Interviewer: A single tryptophan sits among the strands and acidic side chains of this site on a Rieske domain-containing protein from Actinomycetes.

The target is: MAEPLPEQFVAVAAEDELWDGEMASYEIDGSEVLLLRLDGEYRAYNGECPHQSTPLVEGELDGYTLTCRTHEWSFDARTGAGLNPAMARLRRHEVRLSDGCVWVSRSEERGIRS

The starting nanobody is: QVQLQESGGGLVQAGGSLRLSCAASGNISNIHFMGWYRQAPGKERELVAGIFDGGSTIYADSVKGRFTISRDNAKNTVYLQMNSLKPEDTAVYYCAVRLRSGGRYRVGGDYWGQGTQVTVSS

Computed backbone of the complex, before any changes:
């Protein structure tokens, strides 16, 4: 498997660093990025809640529901889709596993835009 | 606020060894990651080896069995022992350090060294 390029990805964590149900925040290029693990798979999102930019890592991950601390906006942690409000969406970063390490893309994936 | 001092690079014959060092100083607490990257002319920078604060080490496939990373926590220093060097190991080697910035679950961005040249002649 081709190794992720450091110009495009950051090696943020050892592959065994987080357990299922855990999350952590990493600063990438001055922006906060949330990494979480569910069902043995890592997912990464912009680390600020879309409402008022509260750090998502300060919230709660309960099952598949990620809840922001401040106004309790909630998201499906598997996809980033809003649950309440349903129109909200987390911005996703690509994750790759390579060399025993979790790599997270520096750029967000493109989302649906009007 | 964090300074990295790299040393140990140079010119070596194929089959030889070098030991790189990177000492971190300044406003340092809770180092999450220390590691080495390299960039050869005309190639992208790549991860060579890293060590996380939980003790896990990682190595690029191209260096496994030849390079060993270690750290001295008392000195905030990471070492890369490079054995059985090959001409394709020729590159500028960069140290990178990352700190935990707010509790166990928050990690800051990378601090980078200026790089040290390693040249392996055949």
């Amino acid at each position: 498997m081709a190794e992720p390029l450091p110009e495009q990805f950051v090696a943020v964590a050892a592959e065994d660093e987080l357990w299922d149900g855990e999350m952590a925040s990493y600063e990438i290029d001055g922006s906060e990025v949330l990494l979480l693990r569910l069902d043995g798979e890592y997912r990464a999102y912009n680390g600020e809640c879309p409402h008022q930019s509260t750090p998502l890592v300060e919230g709660e991950l309960d099952g598949y529901t990620l809840t922001c601390r401040t106004h309790e906006w909630s998201f499906d942690a598997r996809t980033g889709a809003g649950l309440n409000p349903a129109m909200a969406r987390l911005r996703r970063h690509e994750v790759r596993l390579s060399d025993g390490c979790v790599w997270v893309s520096r750029s967000e994936e493109r989302g649906i835009r009007s | 606020q964090v300074q990295l001092q790299e040393s140990g690079g140079g010119l070596v014959q194929a089959g030889g060894s070098l030991r790189l060092s990177c000492a971190a100083s300044g406003n340092i607490s809770n180092i999450h990651f220390m590691g080495w990257y390299r960039q050869a002319p005309g190639k992208e920078r790549e991860l060579v080896a890293g060590i996380f604060d939980g003790g896990s080490t990682i190595y690029a496939d191209s260096v496994k069995g030849r390079f060993t990373i270690s750290r001295d926590n008392a000195k905030n220093t990471v070492y890369l022992q490079m054995n059985s060097l090959k001409p394709e190991d020729t590159a500028v080697y960069y140290c990178a350090v990352r700190l935990r910035s707010g509790g166990r679950y928050r990690v800051g961005g990378d601090y980078w060294g200026q790089g040290t040249q390693v040249t392996v002649s055949s």

Designer: Every structure and outcome here is computed, with no experiment behind it.

Interviewer: The first round is R104G+R106D, in the binder's CDR3. R104 grazes target E22, while R106 forms salt bridges with target E32 and E58 and rests against V57. True or false: predicted affinity rises.

Designer: False; it falls sharply, and no reliable pose emerges. Aspartate facing two glutamates probably brings repulsion, though R104G may contribute.

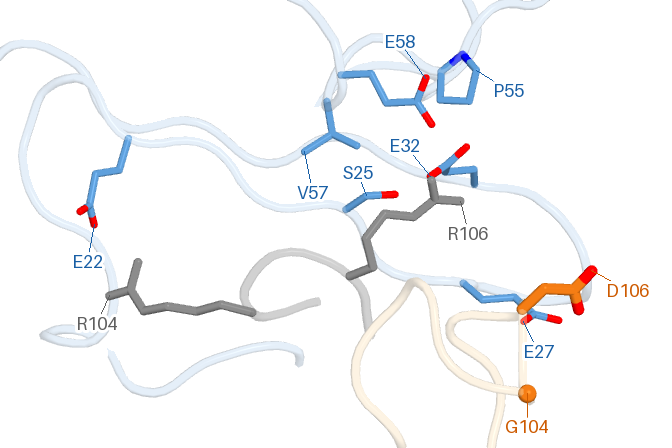
R104G+R106D overlaid on the earlier pose, with old side chains gray, new ones orange, and target residues including E22, E32 and E58 blue. The close-ups each come from a single predicted structure, whose polar contacts are dashed; the text goes by what most predictions agree on, which may be fewer bonds.

Interviewer: In R104L+V107Y, the valine lies against target Y26 and makes backbone hydrogen bonds with S25 and E27. Does complementarity improve?

Designer: No, predicted binding is far worse, with no convincing placement. Tyrosine may be too bulky for this strand pairing.

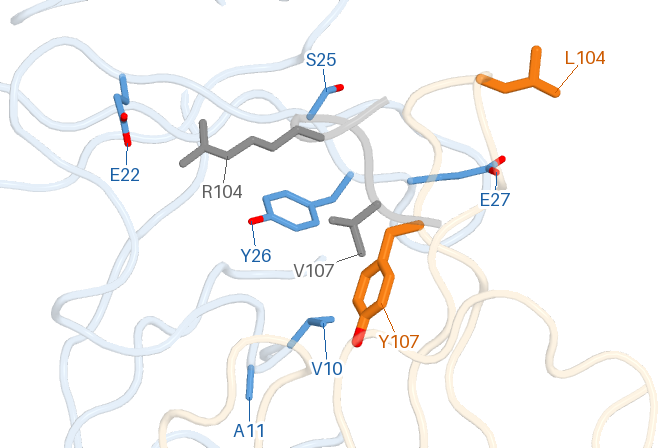
R104L+V107Y near target E22, S25, Y26 and E27.

Interviewer: F52, in CDR2, covers target V12, A13, A14 and C101. Which way does F52D move binding?

Designer: Steeply downward in the prediction, leaving the pose uncertain. A charge is probably costly to bury on that nonpolar patch.

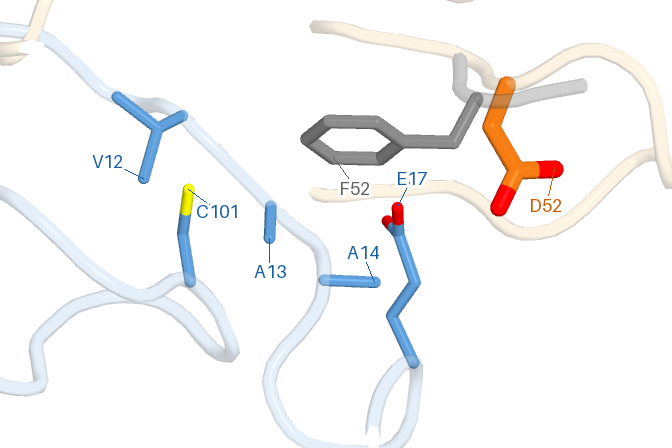
F52D overlaid on the earlier pose, by target V12, A13, A14 and C101.

Interviewer: R106E+V107A changes the partners of target E32, E58 and Y26. What's the outcome?

Designer: A large predicted reduction, without a dependable pose. Charge reversal is again suspect, but alanine also offers Y26 less surface.

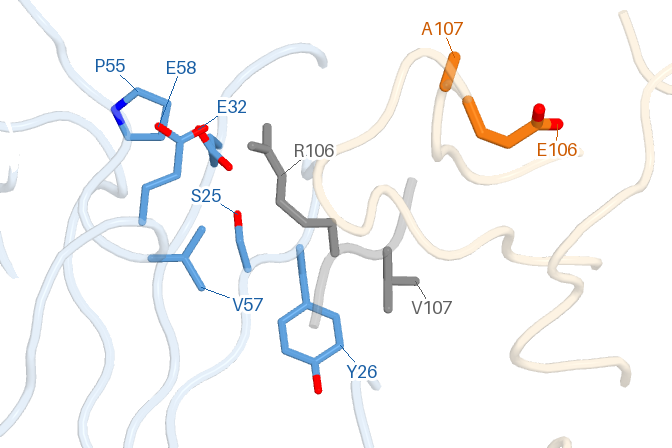
R106E+V107A overlaid on the earlier pose, by target Y26, E32 and E58.

Interviewer: R106A alone replaces the arginine bridging target E32 and E58. How does it rank against the start?

Designer: Far below in predicted binding. The pose shifts, and the alanine only brushes target S25. Losing the arginine appears damaging even without an added acid.

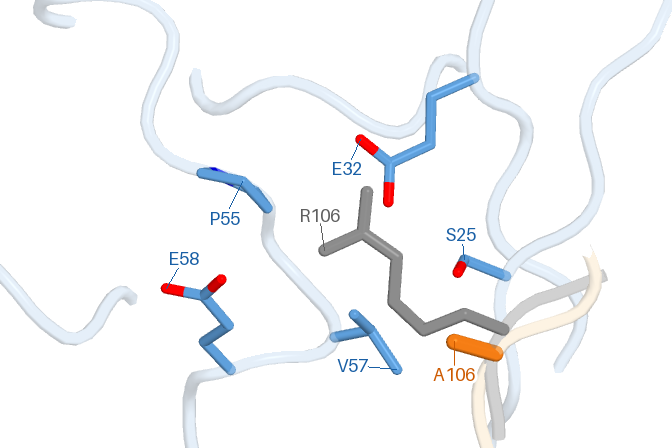
R106A with target S25, E32, V57 and E58.

Interviewer: F52Y+S56R alters the ring over target V12 and C101, plus a CDR2 serine skimming target A14 and D16. Briefly, what happens?

Designer: It badly erodes predicted binding, and no pose is trustworthy. The hydroxyl may suit the nonpolar patch poorly, or the arginine may crowd its edge.

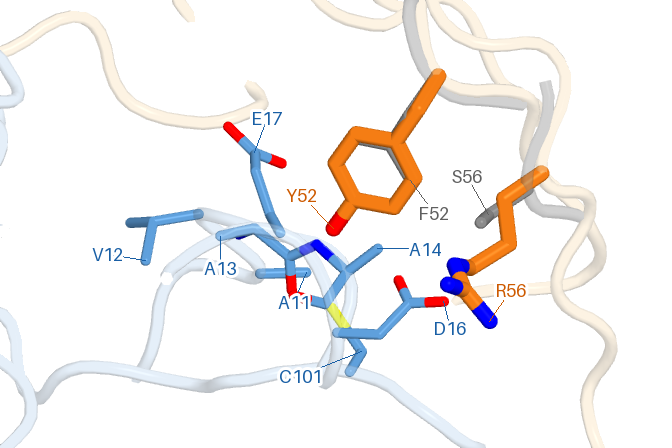
F52Y+S56R overlaid on the earlier pose, by target V12, A14, D16 and C101.

Interviewer: S56V+V107I changes that serine near target A14 and the valine against target Y26. True or false: affinity should rise.

Designer: True, predicted affinity goes up, making this the current lead. V56 packs against A14, while I107 keeps the backbone bonds and Y26 contact. Binder R104 gains a salt bridge to target E22, and binder Y105 gains a hydrogen bond and packing there. Modest extra nonpolar bulk plausibly helps, though neither substitution is isolated.

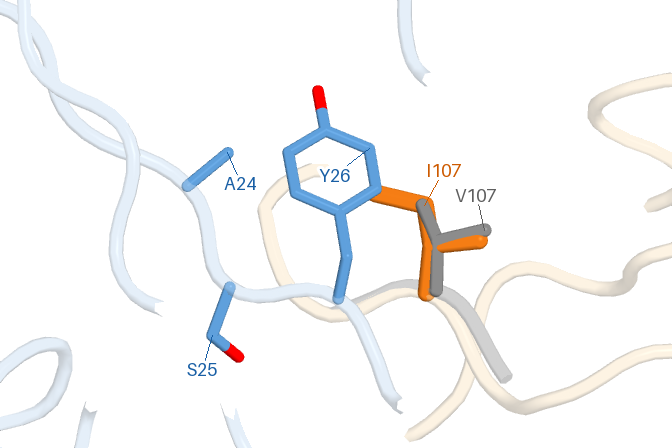
V107I beside target A24, S25 and Y26.

Interviewer: On that lead comes I58K+G109N. I58, in CDR2, contacts target D99, C101 and the tryptophan, W103; G109, in CDR3, just reaches target E27. Is the fit better?

Designer: No, modelled binding worsens greatly, with no settled pose. Lysine may disrupt the nonpolar packing, though the asparagine could share the blame.

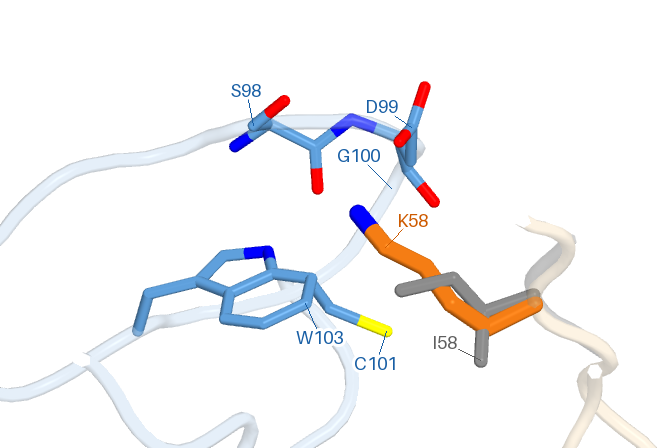
I58K overlaid on the earlier pose, by target D99, C101 and W103.

Interviewer: In H32M+R106N, the CDR1 histidine hydrogen-bonds to target E17, and the arginine pairs with target E32 and E58. Which direction does binding take?

Designer: Far downward, as predicted without any credible pose. Both replacements give up polar interactions, and R106A suggests that losing the arginine could suffice.

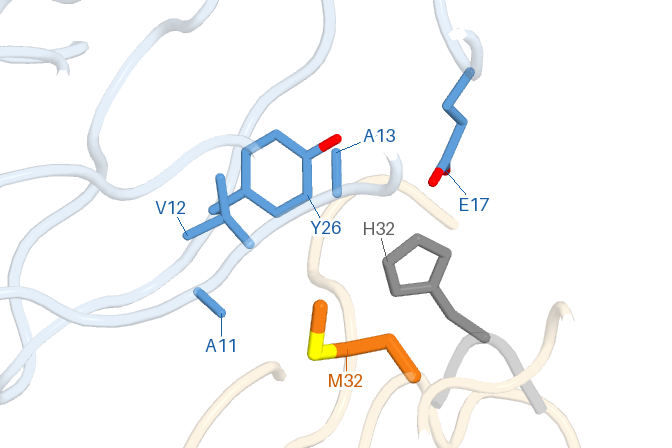
H32M near target V12, E17 and Y26.

Interviewer: Y59, in CDR2, makes only glancing contact with target D99. What comes of Y59H?

Designer: A large reduction in predicted binding, with the placement unresolved. So slight a contact doesn't explain it.

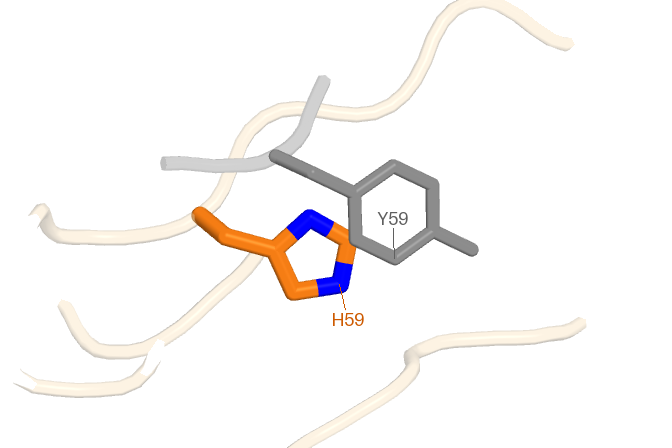
Y59H, with no target residue close enough to draw.

Interviewer: I58L+S101L changes the isoleucine on target D99, C101 and W103, and a CDR3 serine with no lasting contact. Where does it rank?

Designer: Above the current lead in predicted binding, so both substitutions carry forward. L58 packs against C101 and W103 but no longer D99, and L101 finds no steady partner. Leucine's shape may suit the patch better, but the contacts don't establish why the pair helps.

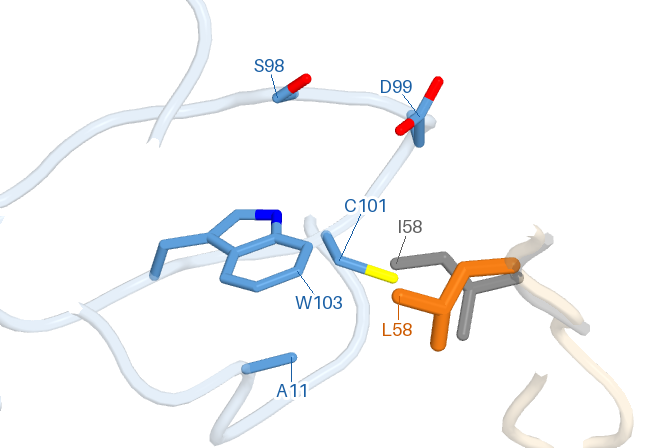
I58L with target D99, C101 and W103.

Interviewer: Binder F52 now covers target A11, V12, A13 and C101. What does F52L do?

Designer: It severely weakens predicted binding. Leucine keeps only A13 and C101, and binder H32 loses its packing against target E17. Being nonpolar seems insufficient without the broad ring.

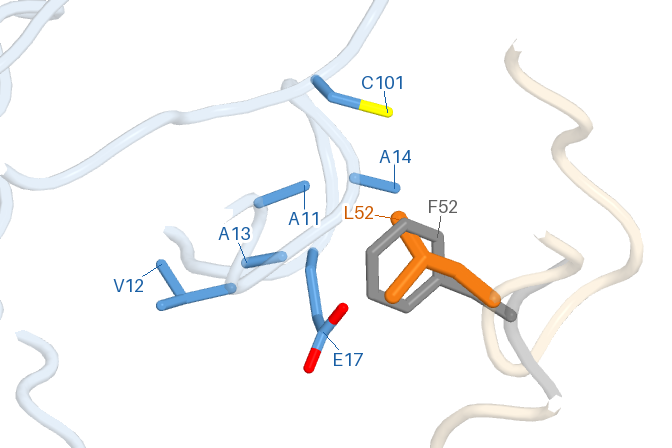
F52L among target A11, V12, A13, E17 and C101.

Interviewer: Next is R104N+Y105W. R104 forms a salt bridge with target E22. Y105 lies against target L18, E22 and A24, hydrogen-bonds to E22 and pairs backbones with S25. True or false: affinity increases.

Designer: False; predicted affinity stays about level, and the current lead stands. The salt bridge and hydrogen bond to E22 disappear, while W105 retains the packing and backbone pairing. Those E22 bonds may be dispensable, or the larger ring may compensate.

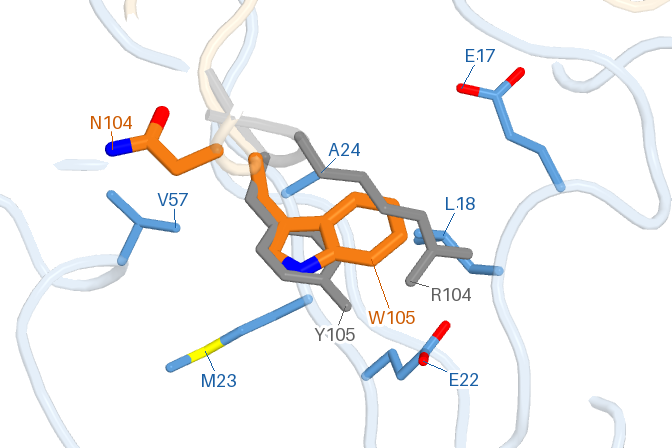
R104N+Y105W near target L18, E22 and A24.

Interviewer: G109D replaces the glycine that grazes target E27. Does complementarity improve?

Designer: Yes, predicted binding improves, and this becomes the current lead. D109 packs against target E27 and I28 and hydrogen-bonds to the backbone of D29 and G30. Those gains apparently outweigh having like charges nearby: D109 sits by target E27 and D29, and binder R45 now approaches the target's own R106.

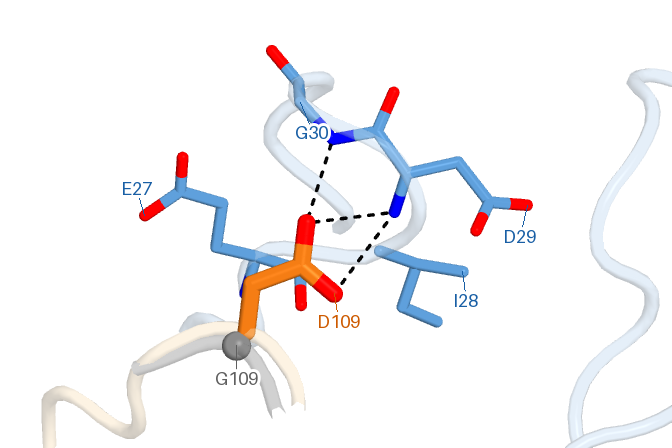
G109D beside target E27, I28, D29 and G30.

Interviewer: F52Y+D109N changes the ring on target V12 and C101 and the aspartate holding the backbone of target D29 and G30. Which way does binding go?

Designer: Sharply downward in the prediction, with no reliable pose. F52Y appears in both this loss and an earlier one, but never alone, and asparagine may accept the backbone hydrogen bonds less well.

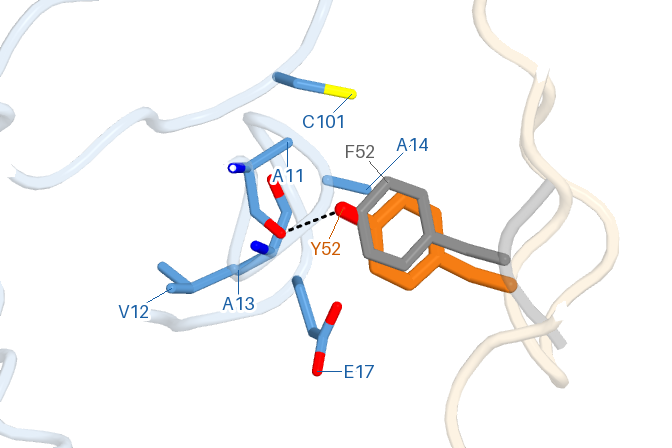
F52Y with target A11, V12, A13 and C101.

Interviewer: L58K+D109K replaces the leucine on target C101 and W103, along with that same aspartate. What's the result?

Designer: A large predicted reduction, leaving the binder without a clear position. Lysine at 58 again puts charge on a nonpolar surface, a likely cost, and its side chain at 109 cannot accept hydrogen bonds.

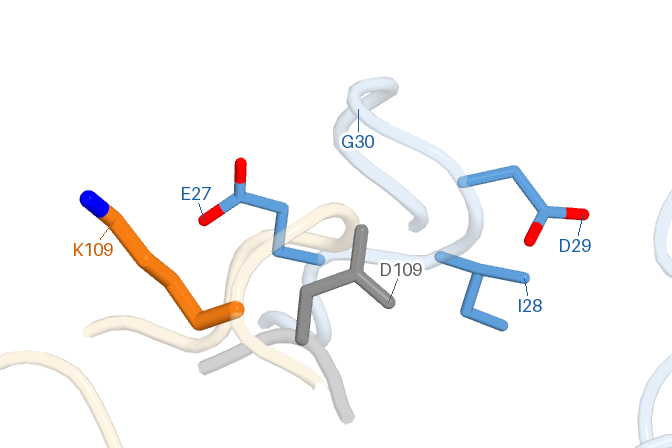
D109K overlaid on the earlier pose, by target E27, D29 and G30.

Interviewer: In I107L+G108P, the isoleucine touches target Y26 and pairs with S25 and E27, while the glycine brushes E27. How does it rank?

Designer: Far below the current lead in predicted binding, with no convincing pose. Proline may distort the paired backbone, though leucine's different branching could also matter.

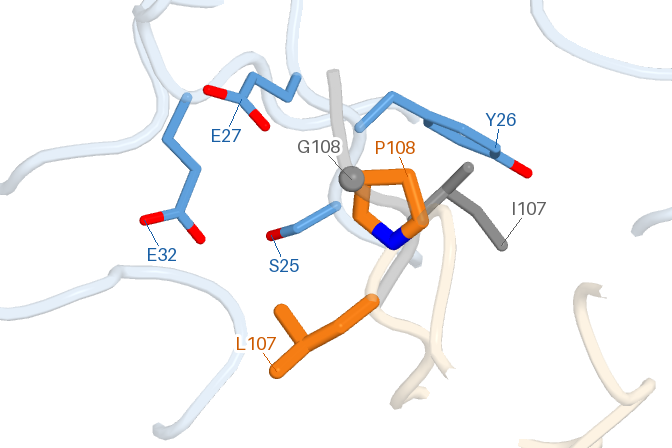
I107L+G108P along target S25, Y26 and E27.

Interviewer: D109K alone replaces the aspartate nestled against target E27 through G30. How does that change binding?

Designer: It erodes predicted binding. Lysine keeps only the E27 packing, and binder R45 no longer sits near target R106. The backbone hydrogen bonds seem worth more than an opposite charge. The loss is milder than with L58K included, suggesting that substitution does its own harm.

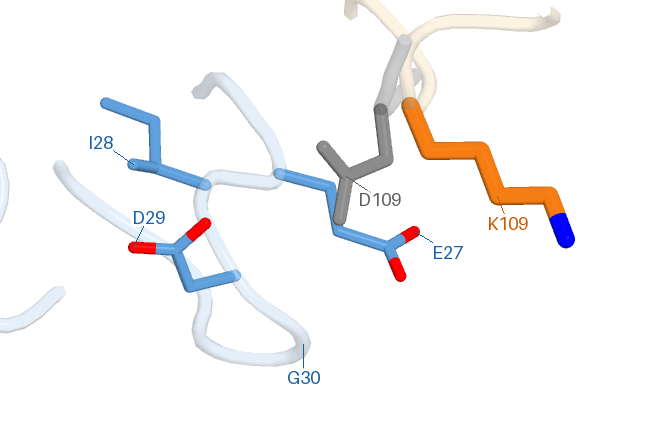
D109K beside target E27, I28, D29 and G30.

Interviewer: Which design is best overall?

Designer: The one carrying S56V+I58L+S101L+V107I+G109D, which has a confidently modelled interface and is predicted to bind far better than the start.

Its sequence is: QVQLQESGGGLVQAGGSLRLSCAASGNISNIHFMGWYRQAPGKERELVAGIFDGGVTLYADSVKGRFTISRDNAKNTVYLQMNSLKPEDTAVYYCAVRLRLGGRYRIGDDYWGQGTQVTVSS

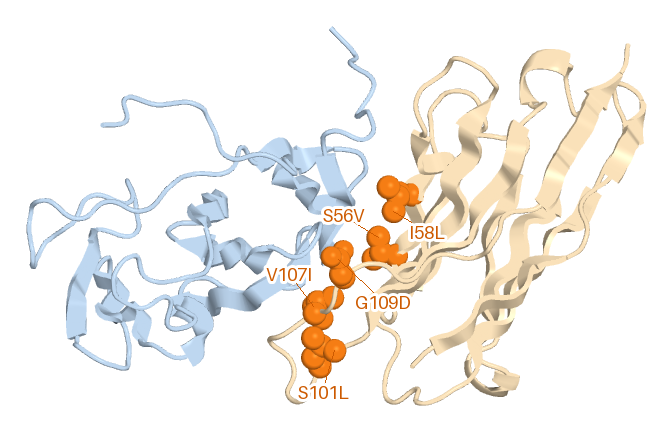
The final complex, with the target pale blue, the binder pale orange and side chains that differ from the start as orange spheres.

Interviewer: What does this target want from a binder?

Designer: The predictions favor two anchors: phenylalanine at binder position 52, over target A11 to A13 and C101, and arginine at 106, against target E32 and E58. They favor CDR3 pairing with the backbone of target S25 and E27, with an aromatic residue at binder 105 and isoleucine at 107. Aspartate at 109 suits the backbone of target D29 and G30. In CDR2, valine at 56 and leucine at 58 supply nonpolar packing, though each arrives with another substitution.

The predictions disfavor charge or a smaller side chain at binder 52, lysine at 58 or 109, histidine at 59, and losing the arginine at 106. Tyrosine at 52 or 107 and proline at 108 look risky, on evidence from paired substitutions only. Acidic as this target is, the favored side chain depends on the atoms it meets more than on the overall charge.